Side-chain replacements in a nanobody against MarR

Target, the multiple antibiotic resistance protein MarR: MTVAHHHLSNLQASDSDSTAANSTAAHSTDHALNHVIIEFYEKLSSWEHAIVRDKGFSLSQVHTIELLGVHGAMRMKELADKIGVTTGTLTVQIDKMVEAQWVVRRPHETDRRSILVELTDKGQTLFLEHDALHLQLTTDLTAKMSCEERVVLVNLLSRMNNEF

Starting nanobody: QWQLVESGGGLVQAGGSLRLSCTASGFTNRIIAMGWYRQTAGNEREWVALITNGGTASYADSVKGRFTISRDNAKNTVYLQMNSLKPEDTAVYYCTAVELNRKDYTLTRYWGQGTPVTVSS

Predicted starting complex, target first:
């Protein structure tokens, strides 16, 4: 493959052929990356919906559980900001989660007008089980990769995430 | 077939310690989490502690700082070290395991037979 690849190619036909081939190759790589990223996102999203479908959860509720598990009790406004919804939308979601006994609301210790949302024991076990599912998926998806490839993958994805 | 074998229960005075163990065998799919619940007469089982296959552990508020969960992957065994025991810790302790079906990523929870723990004052 690449030994030949002077990519070629060119392409011989004129001076601009080499430049055009390089520009075309760069665009082809950008399109390939874009496609792969979108496809991966779609597959991960589909998997996430599938694992919650039979449990009576929405994906938004699971993401809320993940945030509370990682960060601990949070003010309603902070949680809404991290999820990317209005506090009104979050209130509807939290009402359902309180009814399901996954979370509780409680007054903030020093600012009594602030309300904290916190996982119950049931919510905490859901967080741990869901986190373990994600780890297992990651392990399965990368099972054929070498240690070096996995290290490179972590680095590259982290750099992309920092550009958001 | 599958088994969860618990041991280590018994009678202990308040302030004392016990170590529970639970060994899993005969599961056809991967166990991704193991832990303990406990039950007193007339009440629902309450969560005590859980540890994942990645080694992440968490505890109910009532036992934080006193109980430690750990696992030995070579023996497929999980342990609950219970220190500073109180009469309120008296219960039947049930080992639990969460099995993952890798084809569709569904979870199934299994329970041991239970081991009684009595903490006398």
């Amino acid at each position: 493959m690449t030994v030949a690849h002077h990519h070629l190619s060119n392409l011989q036909a004129s001076d601009s052929d080499s430049t055009a081939a390089n520009s075309t190759a760069a665009h082809s790589t950008d399109h390939a990356l874009n496609h792969v990223i979108i496809e991966f996102y779609e597959k991960l999203s589909s998997w996430e919906h599938a694992i919650v479908r039979d449990k009576g959860f929405s994906l938004s509720q699971v993401h809320t559980i993940e945030l509370l598990g990682v960060h601990g009790a949070m003010r309603m406004k902070e949680l809404a900001d991290k999820i990317g919804v209005t506090t009104g939308t979050l209130t509807v979601q939290i009402d359902k989660m309180v009814e399901a006994q996954w979370v509780v609301r409680r007054p903030h210790e020093t600012d009594r007008r602030s309300i904290l949302v916190e996982l119950t024991d049931k919510g905490q076990t859901l967080f741990l089980e869901h986190d373990a599912l994600h780890l297992q998926l990651t392990t399965d998806l990368t099972a054929k990769m070498s240690c070096e490839e996995r290290v490179v993958l972590v680095n590259l994805l982290s750099r992309m995430n920092n550009e958001f | 077939q599958w088994q969860l074998v618990e041991s280590g229960g018994g009678l202990v005075q308040a302030g004392g310690s016990l170590r529970l163990s639970c060994t899993a065998s005969g599961f056809t799919n991967r166990i991704i989490a193991m832990g303990w619940y406990r039950q007193t007469a007339g009440n629902e089982r309450e969560w005590v502690a859980l540890i994942t296959n990645g080694g992440t552990a968490s505890y109910a508020d009532s036992v934080k700082g006193r109980f430690t969960i750990s696992r030995d992957n070579a023996k497929n065994t999980v342990y609950l070290q219970m220190n500073s025991l109180k009469p309120e810790d008296t219960a039947v302790y049930y080992c639990t395991a969460v099995e993952l079906n890798r084809k569709d990523y569904t979870l199934t929870r299994y329970w041991g037979q239970g081991t009684p723990v009595t903490v006398s004052s």

The site was a helical surface of MarR, mainly Asp121 to Asp140, together with Trp47 and Ile51. It mixed nonpolar target residues (Leu128, Ala132, Leu133) with glutamines (Gln124, Gln136) and acids (Glu129, Asp131, Asp140). All structures and binding effects here were computed, not measured. Numbering is sequential along each chain rather than by an antibody scheme, and every replacement was in the nanobody.

1. Arg109Val scored far below the starting design. Arg109, in CDR3, had formed a salt bridge with target Glu129, whereas the variant could not be placed reliably on MarR. Valine has neither the charge nor the reach of arginine, and either loss may have mattered.

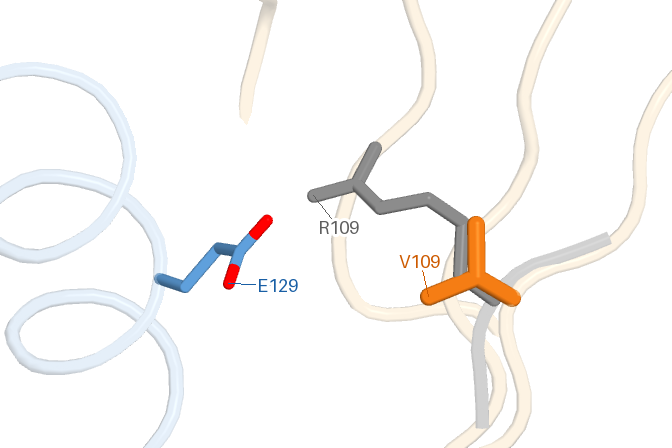
Arg109Val laid onto the earlier pose near target Glu129, with the old side chain gray, the new one orange and the target blue. In every panel, a dashed line is a polar contact in that particular model; only those that persist from model to model count as bonds in the text.

2. Ala33Val, Asn101Arg and Arg102Lys together left predicted binding about level and were not kept. In CDR3, Lys102 preserved the salt bridge to target Asp140, while position 101 still found no lasting partner. Val33 in CDR1 gained contact with target Glu129, but this and a few shifts elsewhere brought no net benefit.

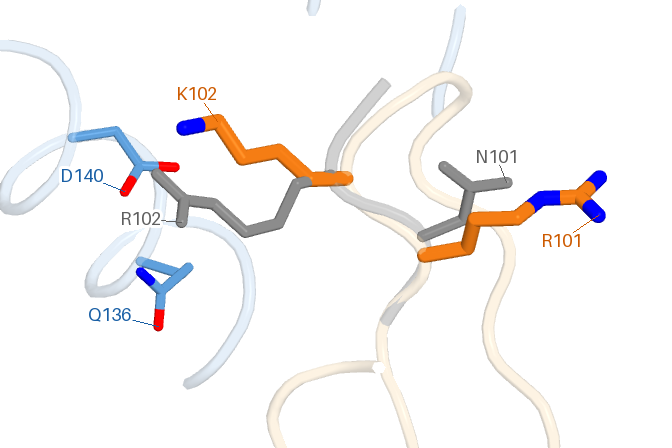
Arg102Lys and Asn101Arg with target Gln136 and Asp140.

3. With Tyr105Phe, the modelled interaction got weaker. This CDR3 ring still lay against target Trp47 and Ile51 and also reached Ala50, while its backbone hydrogen-bonded to target Lys55. However, nanobody Arg30 lost its hydrogen bond to target Gln136. The local contacts did not explain why removing the hydroxyl hurt.

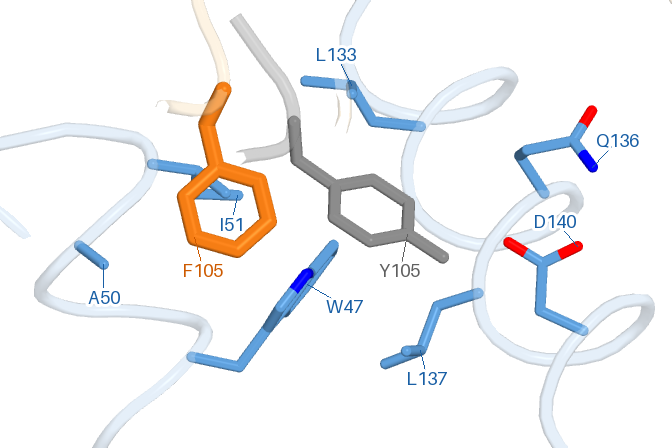
Tyr105Phe among target Trp47, Ala50, Ile51 and Asp140.

4. Arg102Asn made little difference to the calculation and was set aside. The shorter, neutral side chain let go of target Asp140, but nanobody Arg30 took over the salt bridge, which may have compensated.

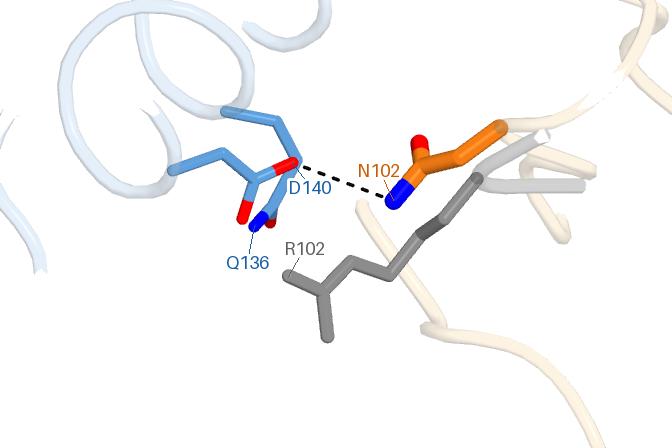
Arg102Asn beside target Gln136 and Asp140.

5. Arg30Pro was predicted to boost binding and became the current lead. This CDR1 position gave up its hydrogen bond to target Gln136 but stayed against that residue, and nanobody Ile32 now touched it too. Proline restricts the backbone, so it may have steadied the loop in a useful shape.

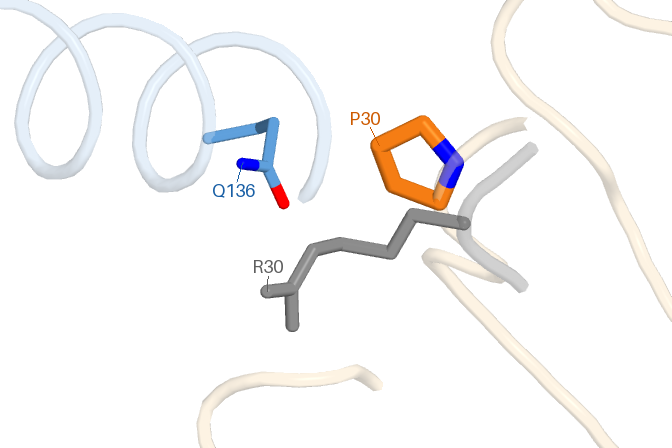
Arg30Pro next to target Gln136.

6. The calculation strongly disfavored Arg102Asp. The salt bridge with target Asp140 gave way to two negative charges close together. Since the similarly sized asparagine had been tolerated, repulsion was the likely cause, although Arg30 was also no longer there to compensate.

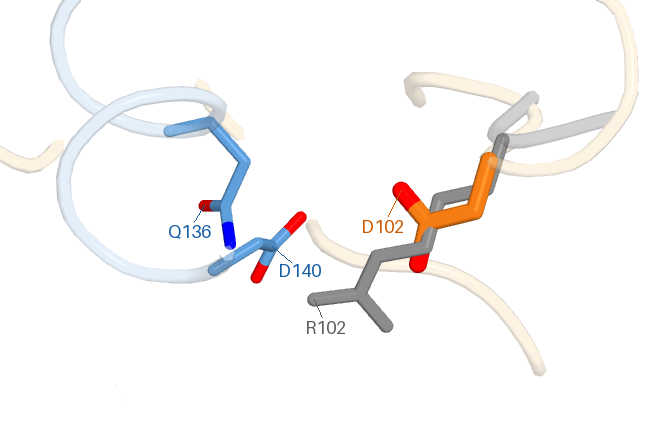
Arg102Asp with target Gln136 and Asp140.

7. Ile32Leu, Gly54Glu and Leu107Trp together scored far below the current lead. Leu32 kept the same partners, and Glu54 in CDR2 settled against target Leu135. In CDR3, where leucine had only grazed MarR, Trp107 reached target Ile51, Lys55, Phe57 and Leu133, while nanobody Thr52 lost target Leu128. The extra bulk, or another acid near an acidic surface, could have been costly, but no replacement was tested alone.

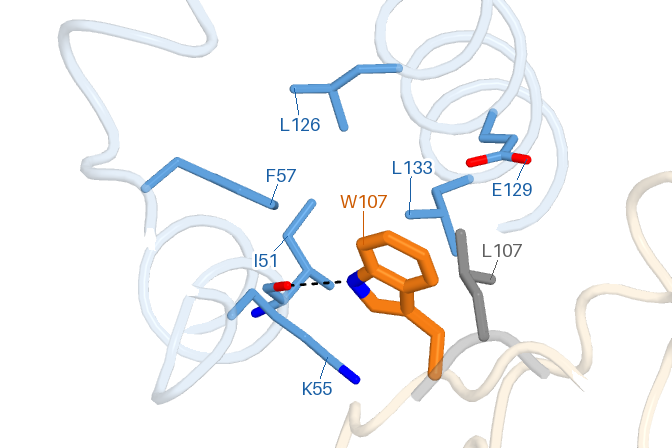
Leu107Trp among target Ile51, Lys55, Phe57 and Leu133.

8. Thr56Arg, Leu100Ile and Leu107Lys made the modelled interaction stronger, and all three were carried forward. Two marginal contacts became salt bridges: Arg56 in CDR2 paired with target Asp131 while lying along Leu128, and Lys107 paired with target Glu129. Ile100 in CDR3 retained target Leu133 and Gln136. Nanobody Tyr105 also traded target Ile51 for Gln136, Leu137 and a hydrogen bond to Asp140. Charge pairing plausibly helped, though the credit belongs to the set.

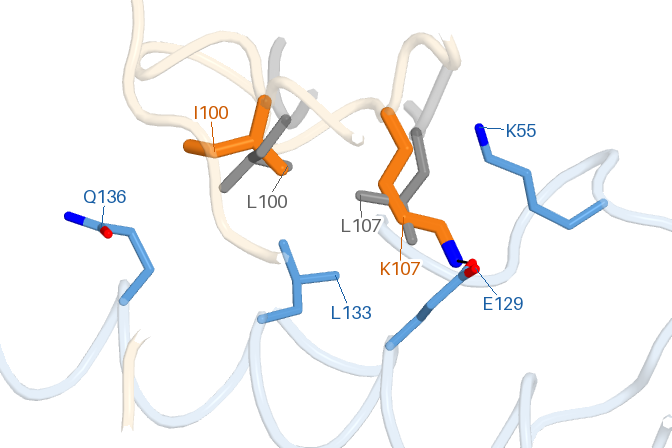
Leu100Ile and Leu107Lys with target Lys55, Glu129, Leu133 and Gln136.

9. Combining Thr52Gln, Arg102Ser and Arg109Leu was predicted to diminish binding sharply. Thr52 in CDR2 had rested on target Leu128 and Ala132, and the arginines had paired with target Asp140 and Glu129. Removing two positive charges while lengthening residue 52 may have been too much, but no dependable pose emerged to check this.

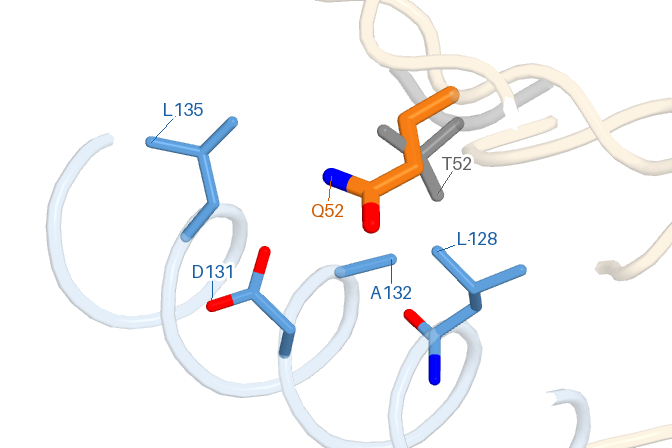
Thr52Gln laid onto the earlier pose near target Leu128, Asp131, Ala132 and Leu135.

10. Tyr105Pro scored below the current lead. Tyrosine had spanned target Trp47, Leu133, Gln136 and Leu137 and hydrogen-bonded to Asp140, whereas proline reached only target Trp47 and Ala50. Contacts shifted elsewhere too, with nanobody Asn53 losing its hydrogen bond to target Gln136. Taken with round 3, this suggested that the whole tyrosine, hydroxyl included, was useful.

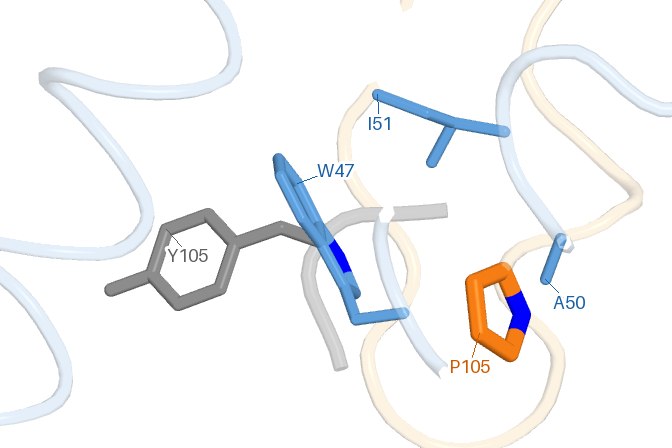
Tyr105Pro near target Trp47, Ala50 and Ile51, with the old binder laid onto the new pose.

11. The modelled interaction became much weaker with Ile32Arg. Isoleucine had covered target Ala132, Leu133 and Gln136. Arginine hydrogen-bonded to Gln136 but left the two nonpolar residues, and nanobody Pro30 and Asn53 lost their links to that glutamine. A long, charged side chain apparently suited this hydrophobic patch poorly.

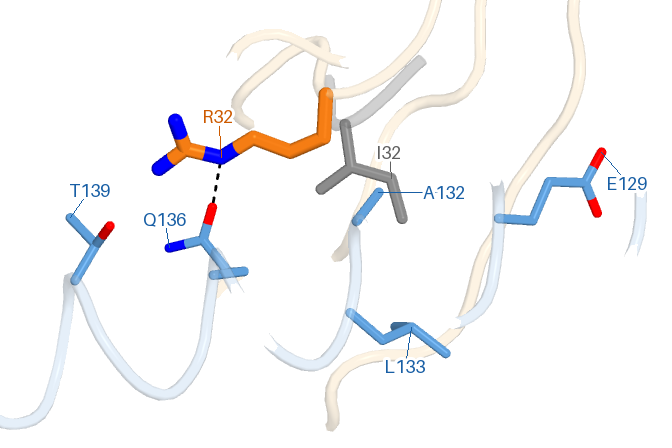
Ile32Arg with target Ala132, Leu133 and Gln136.

12. Ile32Phe, Ser58His and Arg109Gly were heavily disfavored as a group. Ile32 had sat on the hydrophobic patch, Ser58 had hydrogen-bonded to target Gln124, and Arg109 had paired with target Glu129. The variant's placement was too uncertain to assign new contacts, so crowding by the rings and loss of the salt bridge remained guesses.

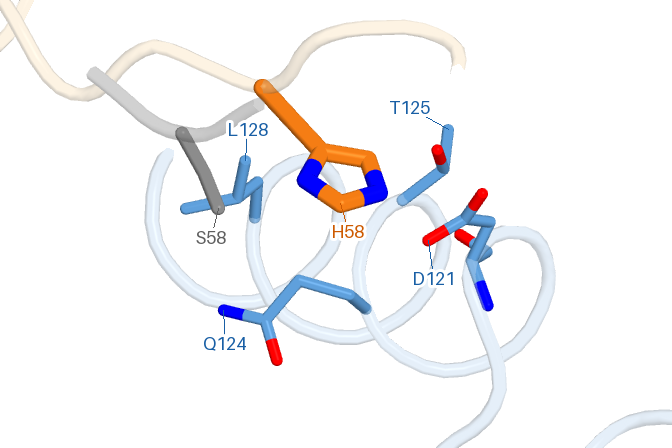
Ser58His near target Asp121, Gln124, Thr125 and Leu128.

13. Ser58Gly scored above the current lead and took its place. Serine, in CDR2, had touched target Gln124 and Leu128 and hydrogen-bonded to the former, while glycine merely brushed Leu128. The contacts did not account for the gain, though extra room or backbone freedom might have.

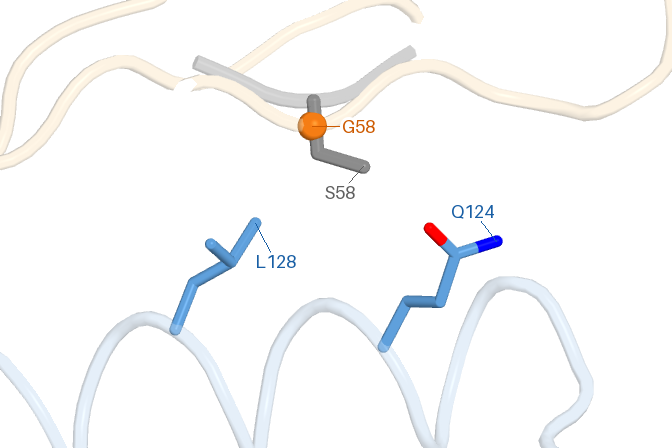
Ser58Gly beside target Gln124 and Leu128.

14. Ile100Arg was predicted to diminish binding. Arginine kept contact with target Leu133 and Gln136 and added a salt bridge to Asp140, but nanobody Tyr105 lost its hold on all three. The new charge pair seemingly did not repay the disturbance to its neighbor.

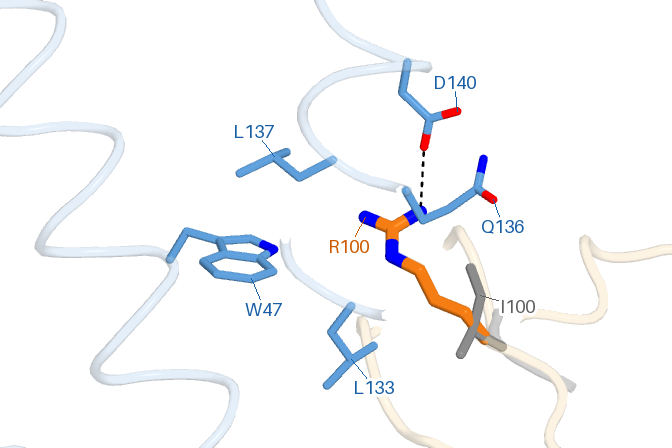
Ile100Arg among target Leu133, Gln136, Leu137 and Asp140.

15. Arg109Phe scored about level with the current lead and was not adopted. The ring lay against target Glu129 in place of the salt bridge. Unlike valine in round 1, phenylalanine may have been large enough to maintain contact, and nanobody Lys107 now offered that acid another partner.

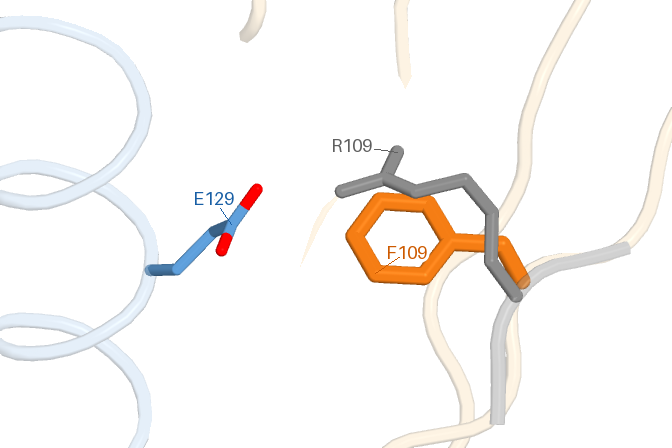
Arg109Phe next to target Glu129.

16. Arg102His left the modelled interaction essentially unchanged, so arginine stayed. Histidine only skimmed target Asp140, where arginine had formed a salt bridge. As in round 4, that particular bridge appeared dispensable.

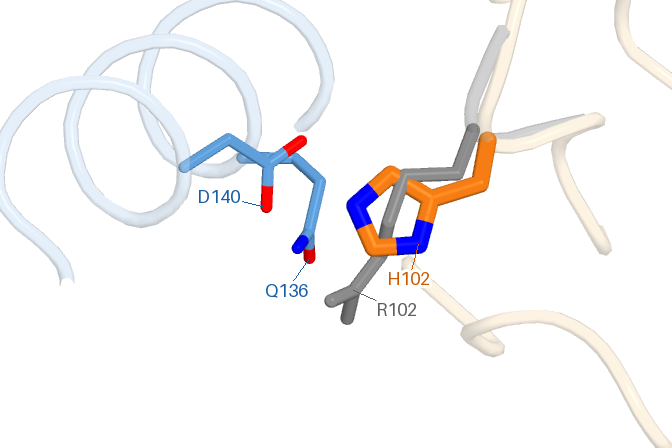
Arg102His with target Gln136 and Asp140.

The best design came from round 13 and scored far above the start. It carried Arg30Pro, Thr56Arg, Ser58Gly, Leu100Ile and Leu107Lys, and its interface was predicted with confidence.

Final nanobody: QWQLVESGGGLVQAGGSLRLSCTASGFTNPIIAMGWYRQTAGNEREWVALITNGGRAGYADSVKGRFTISRDNAKNTVYLQMNSLKPEDTAVYYCTAVEINRKDYTKTRYWGQGTPVTVSS

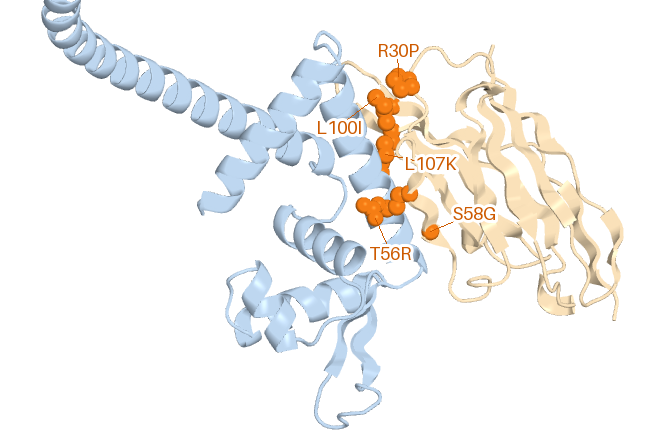
The final complex, with MarR pale blue, the nanobody pale orange and side chains that differ from the start as orange spheres.

For this target, the predictions favored uncharged side chains over the nonpolar center: nanobody Ile32 and Ile100 against target Leu133 and Gln136, and nanobody Trp47, Leu50 and Thr52 around target Leu128. Nanobody Asn53 supplied a hydrogen bond to target Gln136, though it, Trp47 and Leu50 were never varied. Tyrosine was preferred at binder position 105, proline at 30 and glycine at 58.

Around that center, the predictions favored positive charges facing the target's acids, with nanobody Arg56 at Asp131 and Lys107 at Glu129, although these were only introduced together. Binder position 109 seemed to need a large side chain, either arginine or, with Lys107 present, phenylalanine. Position 102 accepted positive or neutral residues. The clearest things to avoid in the binder were an acid at 102, a small residue at 109, loss of Tyr105, and arginine at 32 or 100, where a new polar bond came at the expense of neighboring contacts.